Student: The binder covers a largely helical surface of a zinc finger DksA/TraR C4-type domain-containing protein, where hydrophobic patches lie among charged side chains.

The target is: MLSKEKIDFYRRKLEEEERAILKEIEEGKQKMDFGDDVDSFEEEADEAEEESTRLGIDAVLTERLNHIRIALGKIQDGTYGTCAKCGAEIEEEVLNVAPESDFCRTCKAKEQKPSAK

The starting minibinder is: SILREIIIIYMREQMRPVKRLLRSAIIALRKGKRSLFFWYVRAAIGYLERTLENIEEAIEAYEEEESQ

In silico complex, binder last:
């Protein structure tokens, strides 16, 4: 259903976001390495808290980068635009805001409902 | 109508990563890592700016289709 022109549009958006996220990740690594007043830093005493801080940077941006790269791979494989949960075509309106999306509108709405617990 | 619903869903999806970045900022501040604290806050702001930009572009794409 997606035209070649629309797929090219989404690919360019994904590539721009990939570049921006990689730049952000690189900046964060520099701040972890250089920008600390570490006189009170005690790696032995707070290893779990330090791990959580490091994962915070890597987890958020890395997770988004991973979704972007998966979407780019789907464009190359010719499978882009199919909902990974229900198999329906993903609406163009969804891809316009989030070209890295794996789910259609309906499946996204279901994920946002609170769990029973 | 459908575009509005999709934007709302998208905004809710962005809340989680933004909250995580701000939580990491608080952790960095508690550890006395001032430069890292500011970086986390700026990263959260950048995430929201990209979110806004994506919404604006999606509205433009929708309006282009309407004008054809």
């Amino acid at each position: 259903m997606l035209s070649k022109e629309k797929i090219d549009f989404y690919r360019r958006k994904l590539e721009e976001e990939e570049r921006a996220i990689l730049k952000e990740i690189e900046e964060g690594k520099q701040k972890m390495d250089f920008g600390d007043d570490v006189d009170s830093f005690e790696e032995e005493a707070d290893e779990a808290e330090e791990e959580s801080t490091r994962l915070g940077i890597d987890a958020v941006l890395t997770e988004r980068l991973n979704h972007i790269r998966i979407a780019l791979g789907k464009i190359q494989d010719g499978t882009y635009g199919t909902c990974a949960k229900c198999g329906a075509e993903i609406e163009e309106e969804v891809l316009n805001v989030a070209p890295e999306s794996d789910f259609c509108r309906t499946c996204k709405a279901k994920e946002q409902k609170p769990s029973a617990k | 109508s459908i575009l509005r619903e999709i934007i709302i869903i998208y905004m809710r999806e962005q809340m989680r990563p933004v909250k995580r970045l701000l939580r990491s900022a608080i952790i960095a501040l508690r550890k006395g890592k001032r430069s890292l604290f500011f970086w986390y806050v700026r990263a959260a702001i950048g995430y929201l700016e990209r979110t806004l930009e994506n919404i604006e572009e999606a509205i433009e794409a929708y309006e282009e289709e309407e004008s054809q």

How do they meet?

Tutor: The binder's first helix lies against target V94 and R105 through Q112. Its second runs from target M32 and I57 past R64 to N96 and V97. All structures and effects here are computed, not measured, and rest on a prediction model's assessment of the interface. Each variant mutates the best binder so far, called the template.

Student: What do E13Q and Y40I do?

Tutor: They are predicted to diminish binding sharply. Binder position 13 trades its salt bridge with target K108 for a hydrogen bond. Isoleucine at 40 still touches target I57, but lacks the hydroxyl that bonds to the backbone there and at T53. Either loss could be responsible.

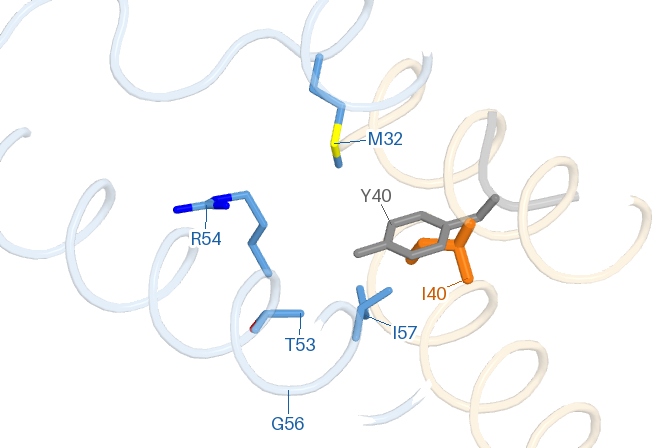
Y40I is shown near target T53 and I57, with the old side chain gray, the new one orange and target residues blue. In every panel, a dashed line is a polar contact in that particular model; some don't hold up in repeat predictions, and the text doesn't count them.

Student: And F38L with E65K?

Tutor: The pair is predicted to be tolerated, leaving the template unchanged. Neither residue at binder position 38 keeps a target contact. Lysine at 65 replaces a repulsion from target E92 with a salt bridge to E93, without evident benefit.

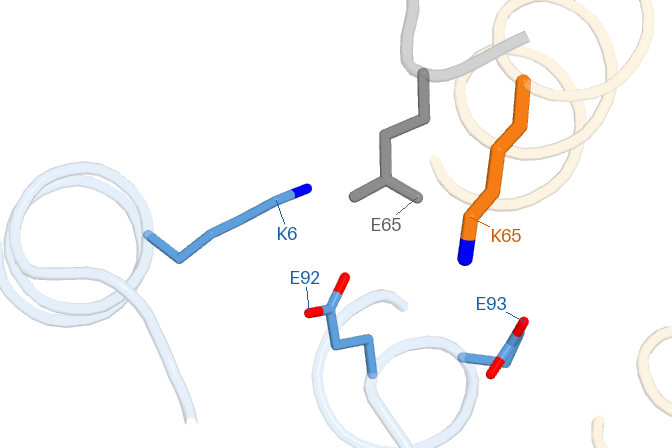
E65K appears beside target K6, E92 and E93.

Student: What about A43L, in the second helix?

Tutor: Predicted binding hardly moves, so it is not kept. Leucine reaches target E24 and L61, where alanine only grazes E24, but binder W39 loses contact with target E27.

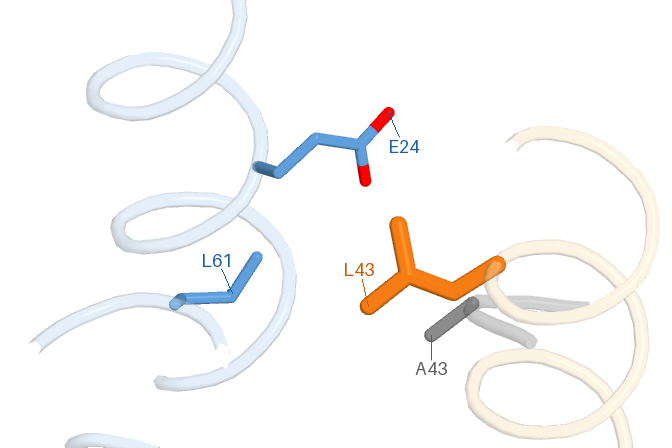
A43L is drawn with target E24 and L61.

Student: And K31M, in the first helix?

Tutor: It is predicted to be neutral. Methionine keeps contact with target E50 and gives up E49, suggesting that the binder's positive charge is dispensable here.

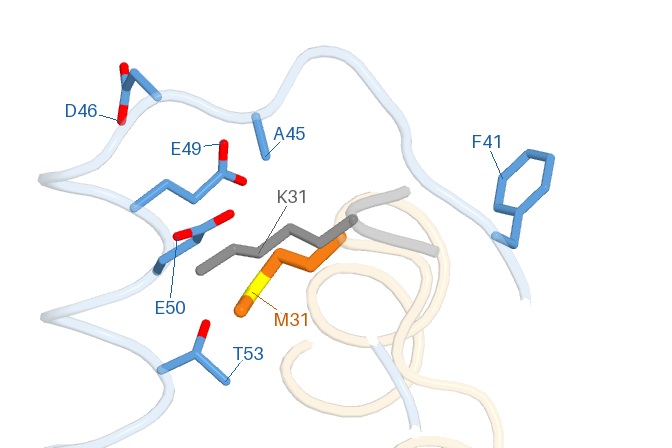
K31M is shown near target E49, E50 and T53.

Student: How do Y10D, L36M and Y40N fare?

Tutor: Together they are predicted to be damaging. Methionine adds contacts with target T53 and R54, but aspartate loses target A98, and asparagine loses the backbone hydrogen bonds of binder Y40. Removing the tyrosines probably outweighs the added packing.

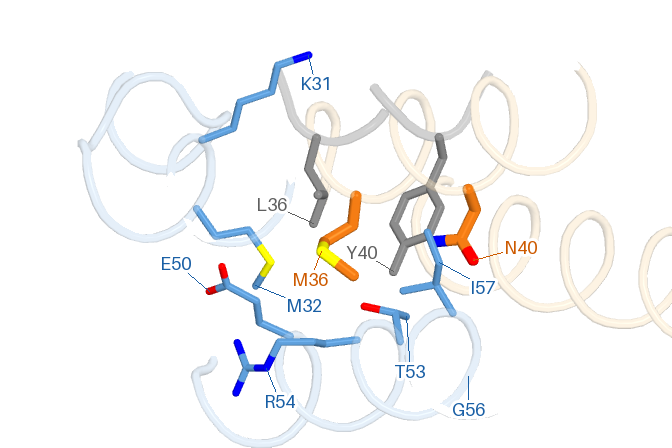
L36M and Y40N appear with target M32, T53, R54 and I57.

Student: What happens with Y47L?

Tutor: The prediction is that it is tolerated. Leucine leaves target V60 but stays against R64, so an aromatic ring seems optional at this second-helix position.

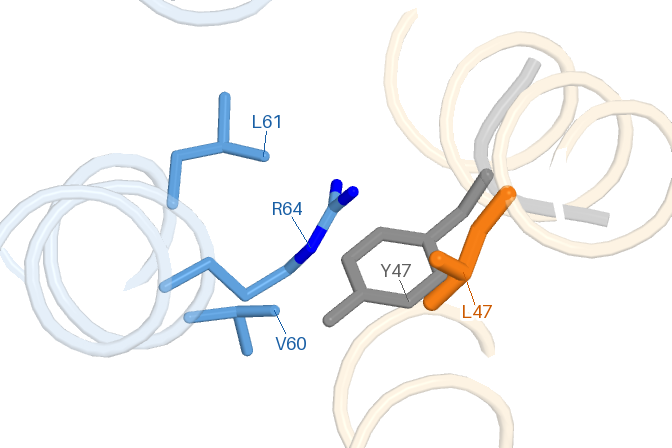
Y47L is drawn beside target V60, L61 and R64.

Student: And A61I?

Tutor: It is predicted to boost binding, and joins the template. Alanine, late in the second helix, only brushes target N96. The larger isoleucine rests against both N96 and target F9, plausibly filling spare room with hydrophobic bulk.

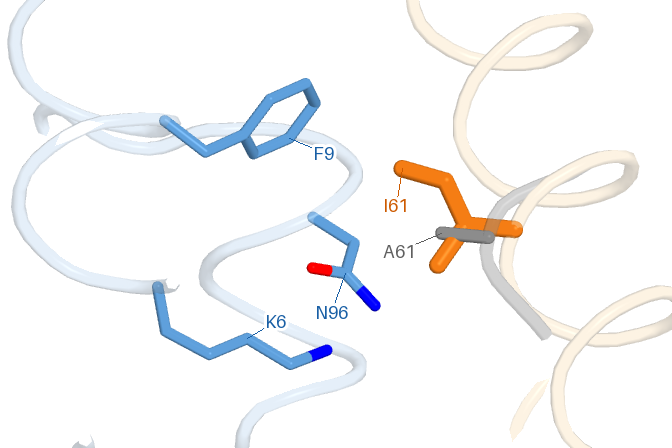
A61I is shown with target K6, F9 and N96.

Student: What of R12N, A58D and E65P?

Tutor: They are predicted to be severely damaging. Asparagine gains a hydrogen bond to target Q112, but aspartate loses target N96 and puts a charge against hydrophobic V97. Proline removes a salt bridge to target K6 and may disturb the helix. The blame cannot be divided.

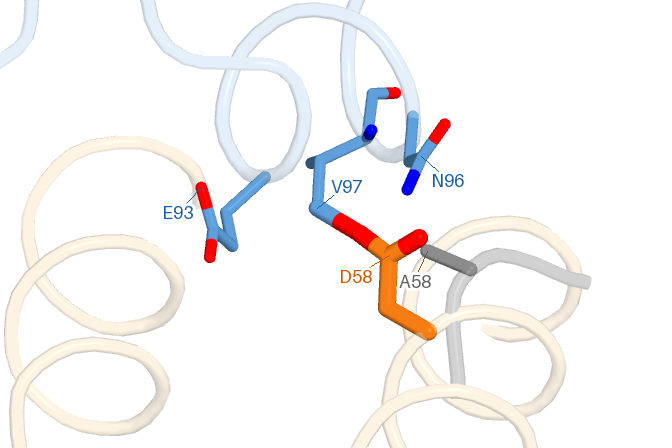
A58D appears near target E93, N96 and V97.

Student: Does I9M change anything?

Tutor: Expected binding stays level. Methionine keeps the first helix's contacts with target K108, A109 and Q112 and adds R105, while binder I2, E5 and E13 each lose some packing, perhaps offsetting that addition.

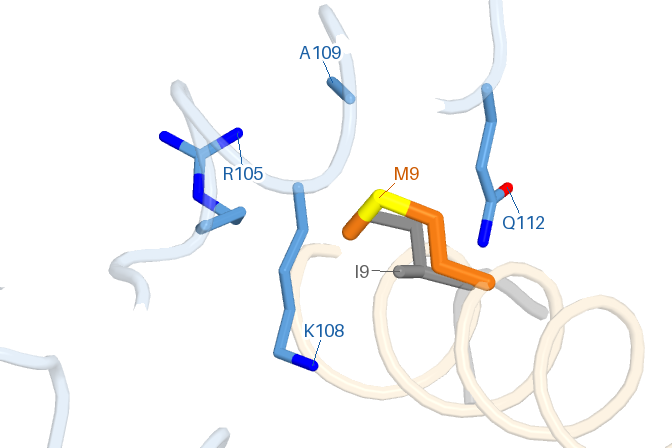
I9M is drawn among target R105, K108, A109 and Q112.

Student: And Y47S with A58P?

Tutor: This variant is predicted to diminish binding greatly. Serine no longer reaches target V60 or R64. Proline still touches target N96 and V97, but may distort the helix, and binder E57 loses its salt bridge to target K13.

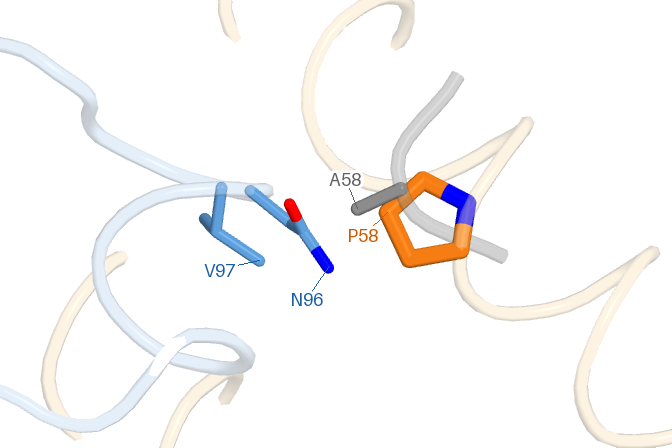
A58P is shown beside target N96 and V97.

Student: What about N54A?

Tutor: It is predicted to be tolerated, without replacing the template. Alanine touches target V97 as asparagine does, so a small side chain appears sufficient.

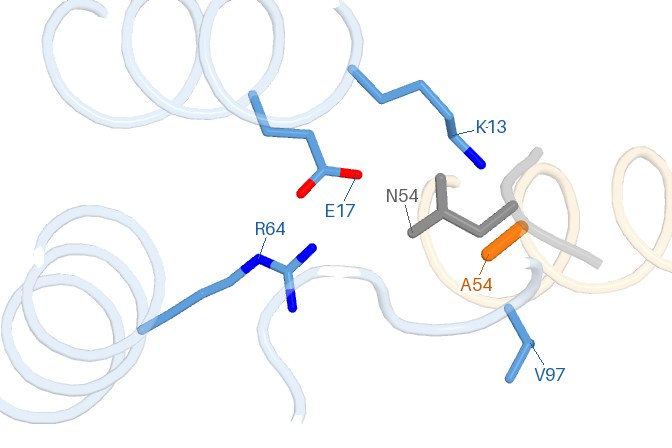
N54A appears with target K13, E17, R64 and V97.

Student: How about I6V, A43L and G46R together?

Tutor: They are predicted to be advantageous, and all enter the template. Valine keeps isoleucine's contacts with target E93, V94 and R105, and leucine meets target E24 and L61. Arginine forms salt bridges to target E24 and E27, where glycine has no lasting contact. Since A43L alone looks neutral on the starting binder, arginine is a tempting explanation, but its effect is not isolated.

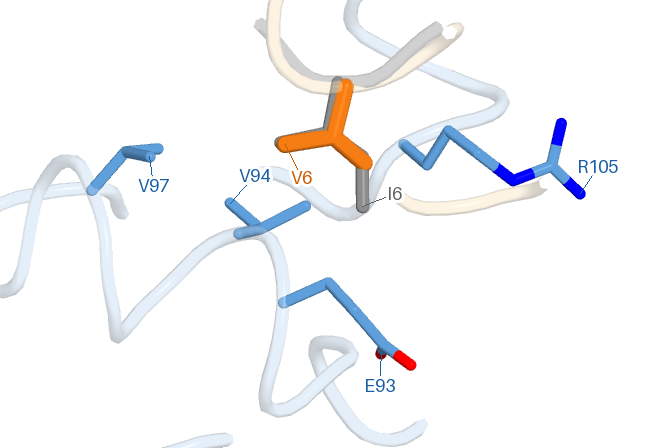
I6V is drawn near target E93, V94, V97 and R105.

Student: What follows from W39Y, L43A and I61K?

Tutor: They are predicted to diminish binding. Tyrosine hydrogen-bonds to the target backbone at E24 and G28, but both it and binder R46 lose target E27. Alanine gives up leucine's packing against target E24 and L61. Lysine retains target F9 and N96, though its charge may suit that site poorly.

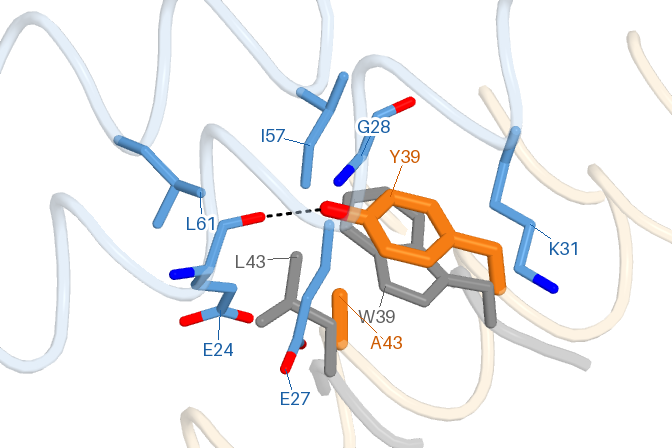
W39Y and L43A are shown with target E24, E27, G28 and L61.

Student: And E65K alone?

Tutor: No real change is predicted. The binder loses both a salt bridge to target K6 and a repulsion from target E92, which may cancel out.

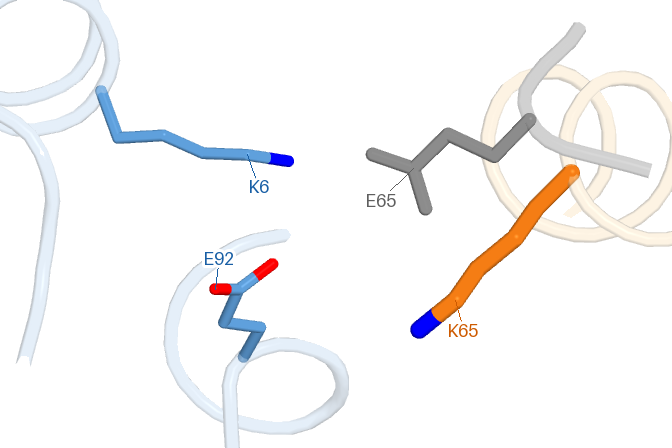
E65K appears near target K6 and E92.

Student: What do I2A, E13I and N54L do?

Tutor: The prediction is heavily damaging. Alanine loses most packing around target E93 and R105, and isoleucine cannot pair with the charge of target K108. Leucine loses the hydrogen bond that binder N54 makes to the backbone of target V97 in this template. Several footholds weaken at once.

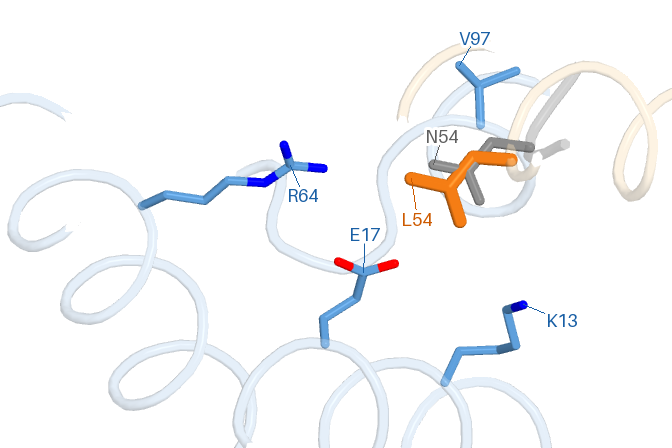
N54L is drawn with target K13, E17, R64 and V97.

Student: And S35N, W39M and N54W?

Tutor: These are predicted to be damaging. Binder position 35 stays peripheral. Methionine keeps target I57 but loses E27, G28 and K31, which the broad tryptophan ring covers. The new tryptophan at 54 reaches target K13, E17, A98 and P99, but leaves V97.

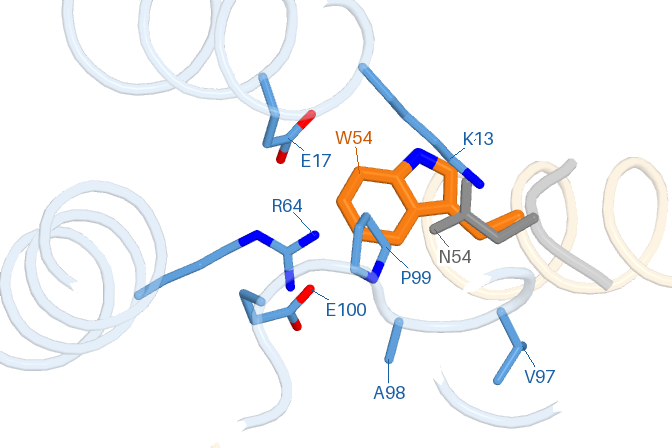
N54W is shown among target K13, E17, V97, A98 and P99.

Student: What about I2K, K33E and N54F?

Tutor: Binding is predicted to diminish. Lysine loses isoleucine's packing and only skims the similarly charged target R105. Glutamate, in the binder's loop, loses a faint contact with target D37. Phenylalanine touches target K13, E17 and V97, but lacks asparagine's hydrogen bond.

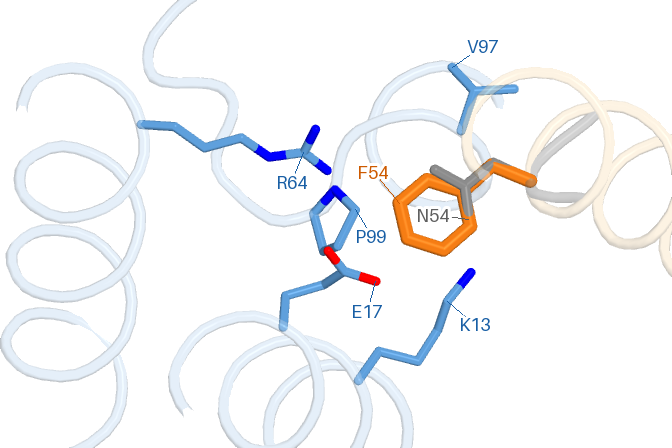
N54F appears beside target K13, E17 and V97.

Student: Does K33Q matter?

Tutor: It is predicted to be tolerated, and the template stays. Lysine only brushes target D37 and glutamine has no settled partner, so this loop position probably contributes little.

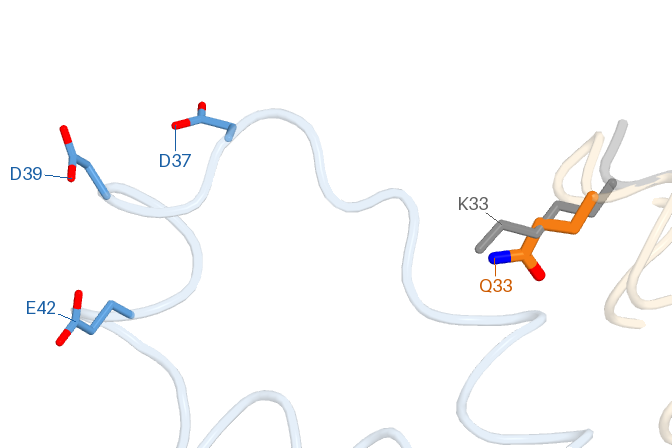
K33Q is drawn near target D37, D39 and E42.

Student: And R16N with Y47W?

Tutor: The pair is predicted to boost binding, and both are kept. Binder position 16 has no lasting target contact either way. Tryptophan spans target V60 and R64, whereas tyrosine in this template rests only on R64. The larger ring is a plausible cause, though R16N could contribute indirectly.

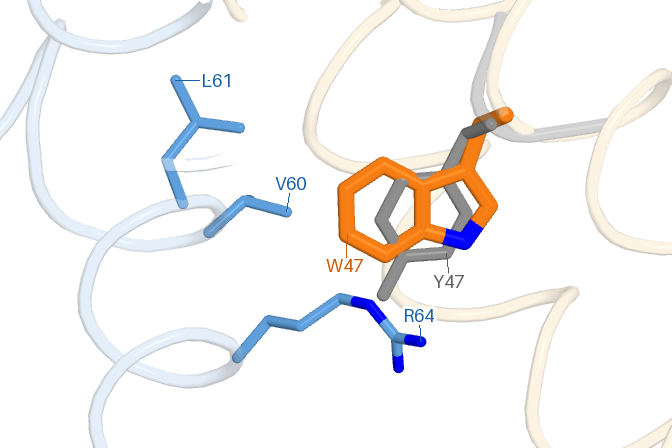
Y47W is shown with target V60, L61 and R64.

Student: Which design comes out best overall?

Tutor: The one carrying I6V, R16N, A43L, G46R, Y47W and A61I. It is predicted to bind far better than the start, with a confidently modelled interface.

Its sequence is: SILREVIIIYMREQMNPVKRLLRSAIIALRKGKRSLFFWYVRLAIRWLERTLENIEEAIEIYEEEESQ

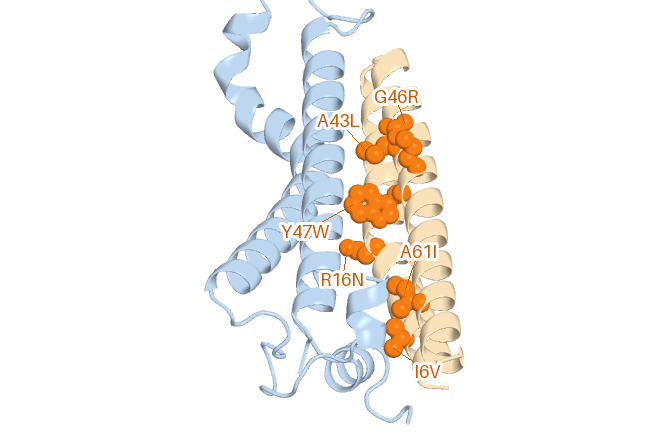
The final complex has the target pale blue and the binder pale orange, with mutated side chains as orange spheres.

Student: So what does this target want from a binder?

Tutor: The predictions favor hydrophobic bulk along the second helix, most clearly isoleucine at 61 against target F9 and N96. Combined mutations support tryptophan at 47 over target V60 and R64, tryptophan at 39 over target E27, G28 and K31, and leucine at 43 together with arginine at 46 near acidic target E24.

They also favor keeping binder I2 and Y10 for packing, E13 for its salt bridge, Y40 for hydrogen bonding to the target backbone, and small residues at 54 and 58 beside target V97. Binder positions 31, 33 and 38 look permissive, and 65 accepts either charge. They disfavor bulky residues at 54, aspartate at 58, serine at 47 and proline in the second helix, although each warning comes from variants with several mutations.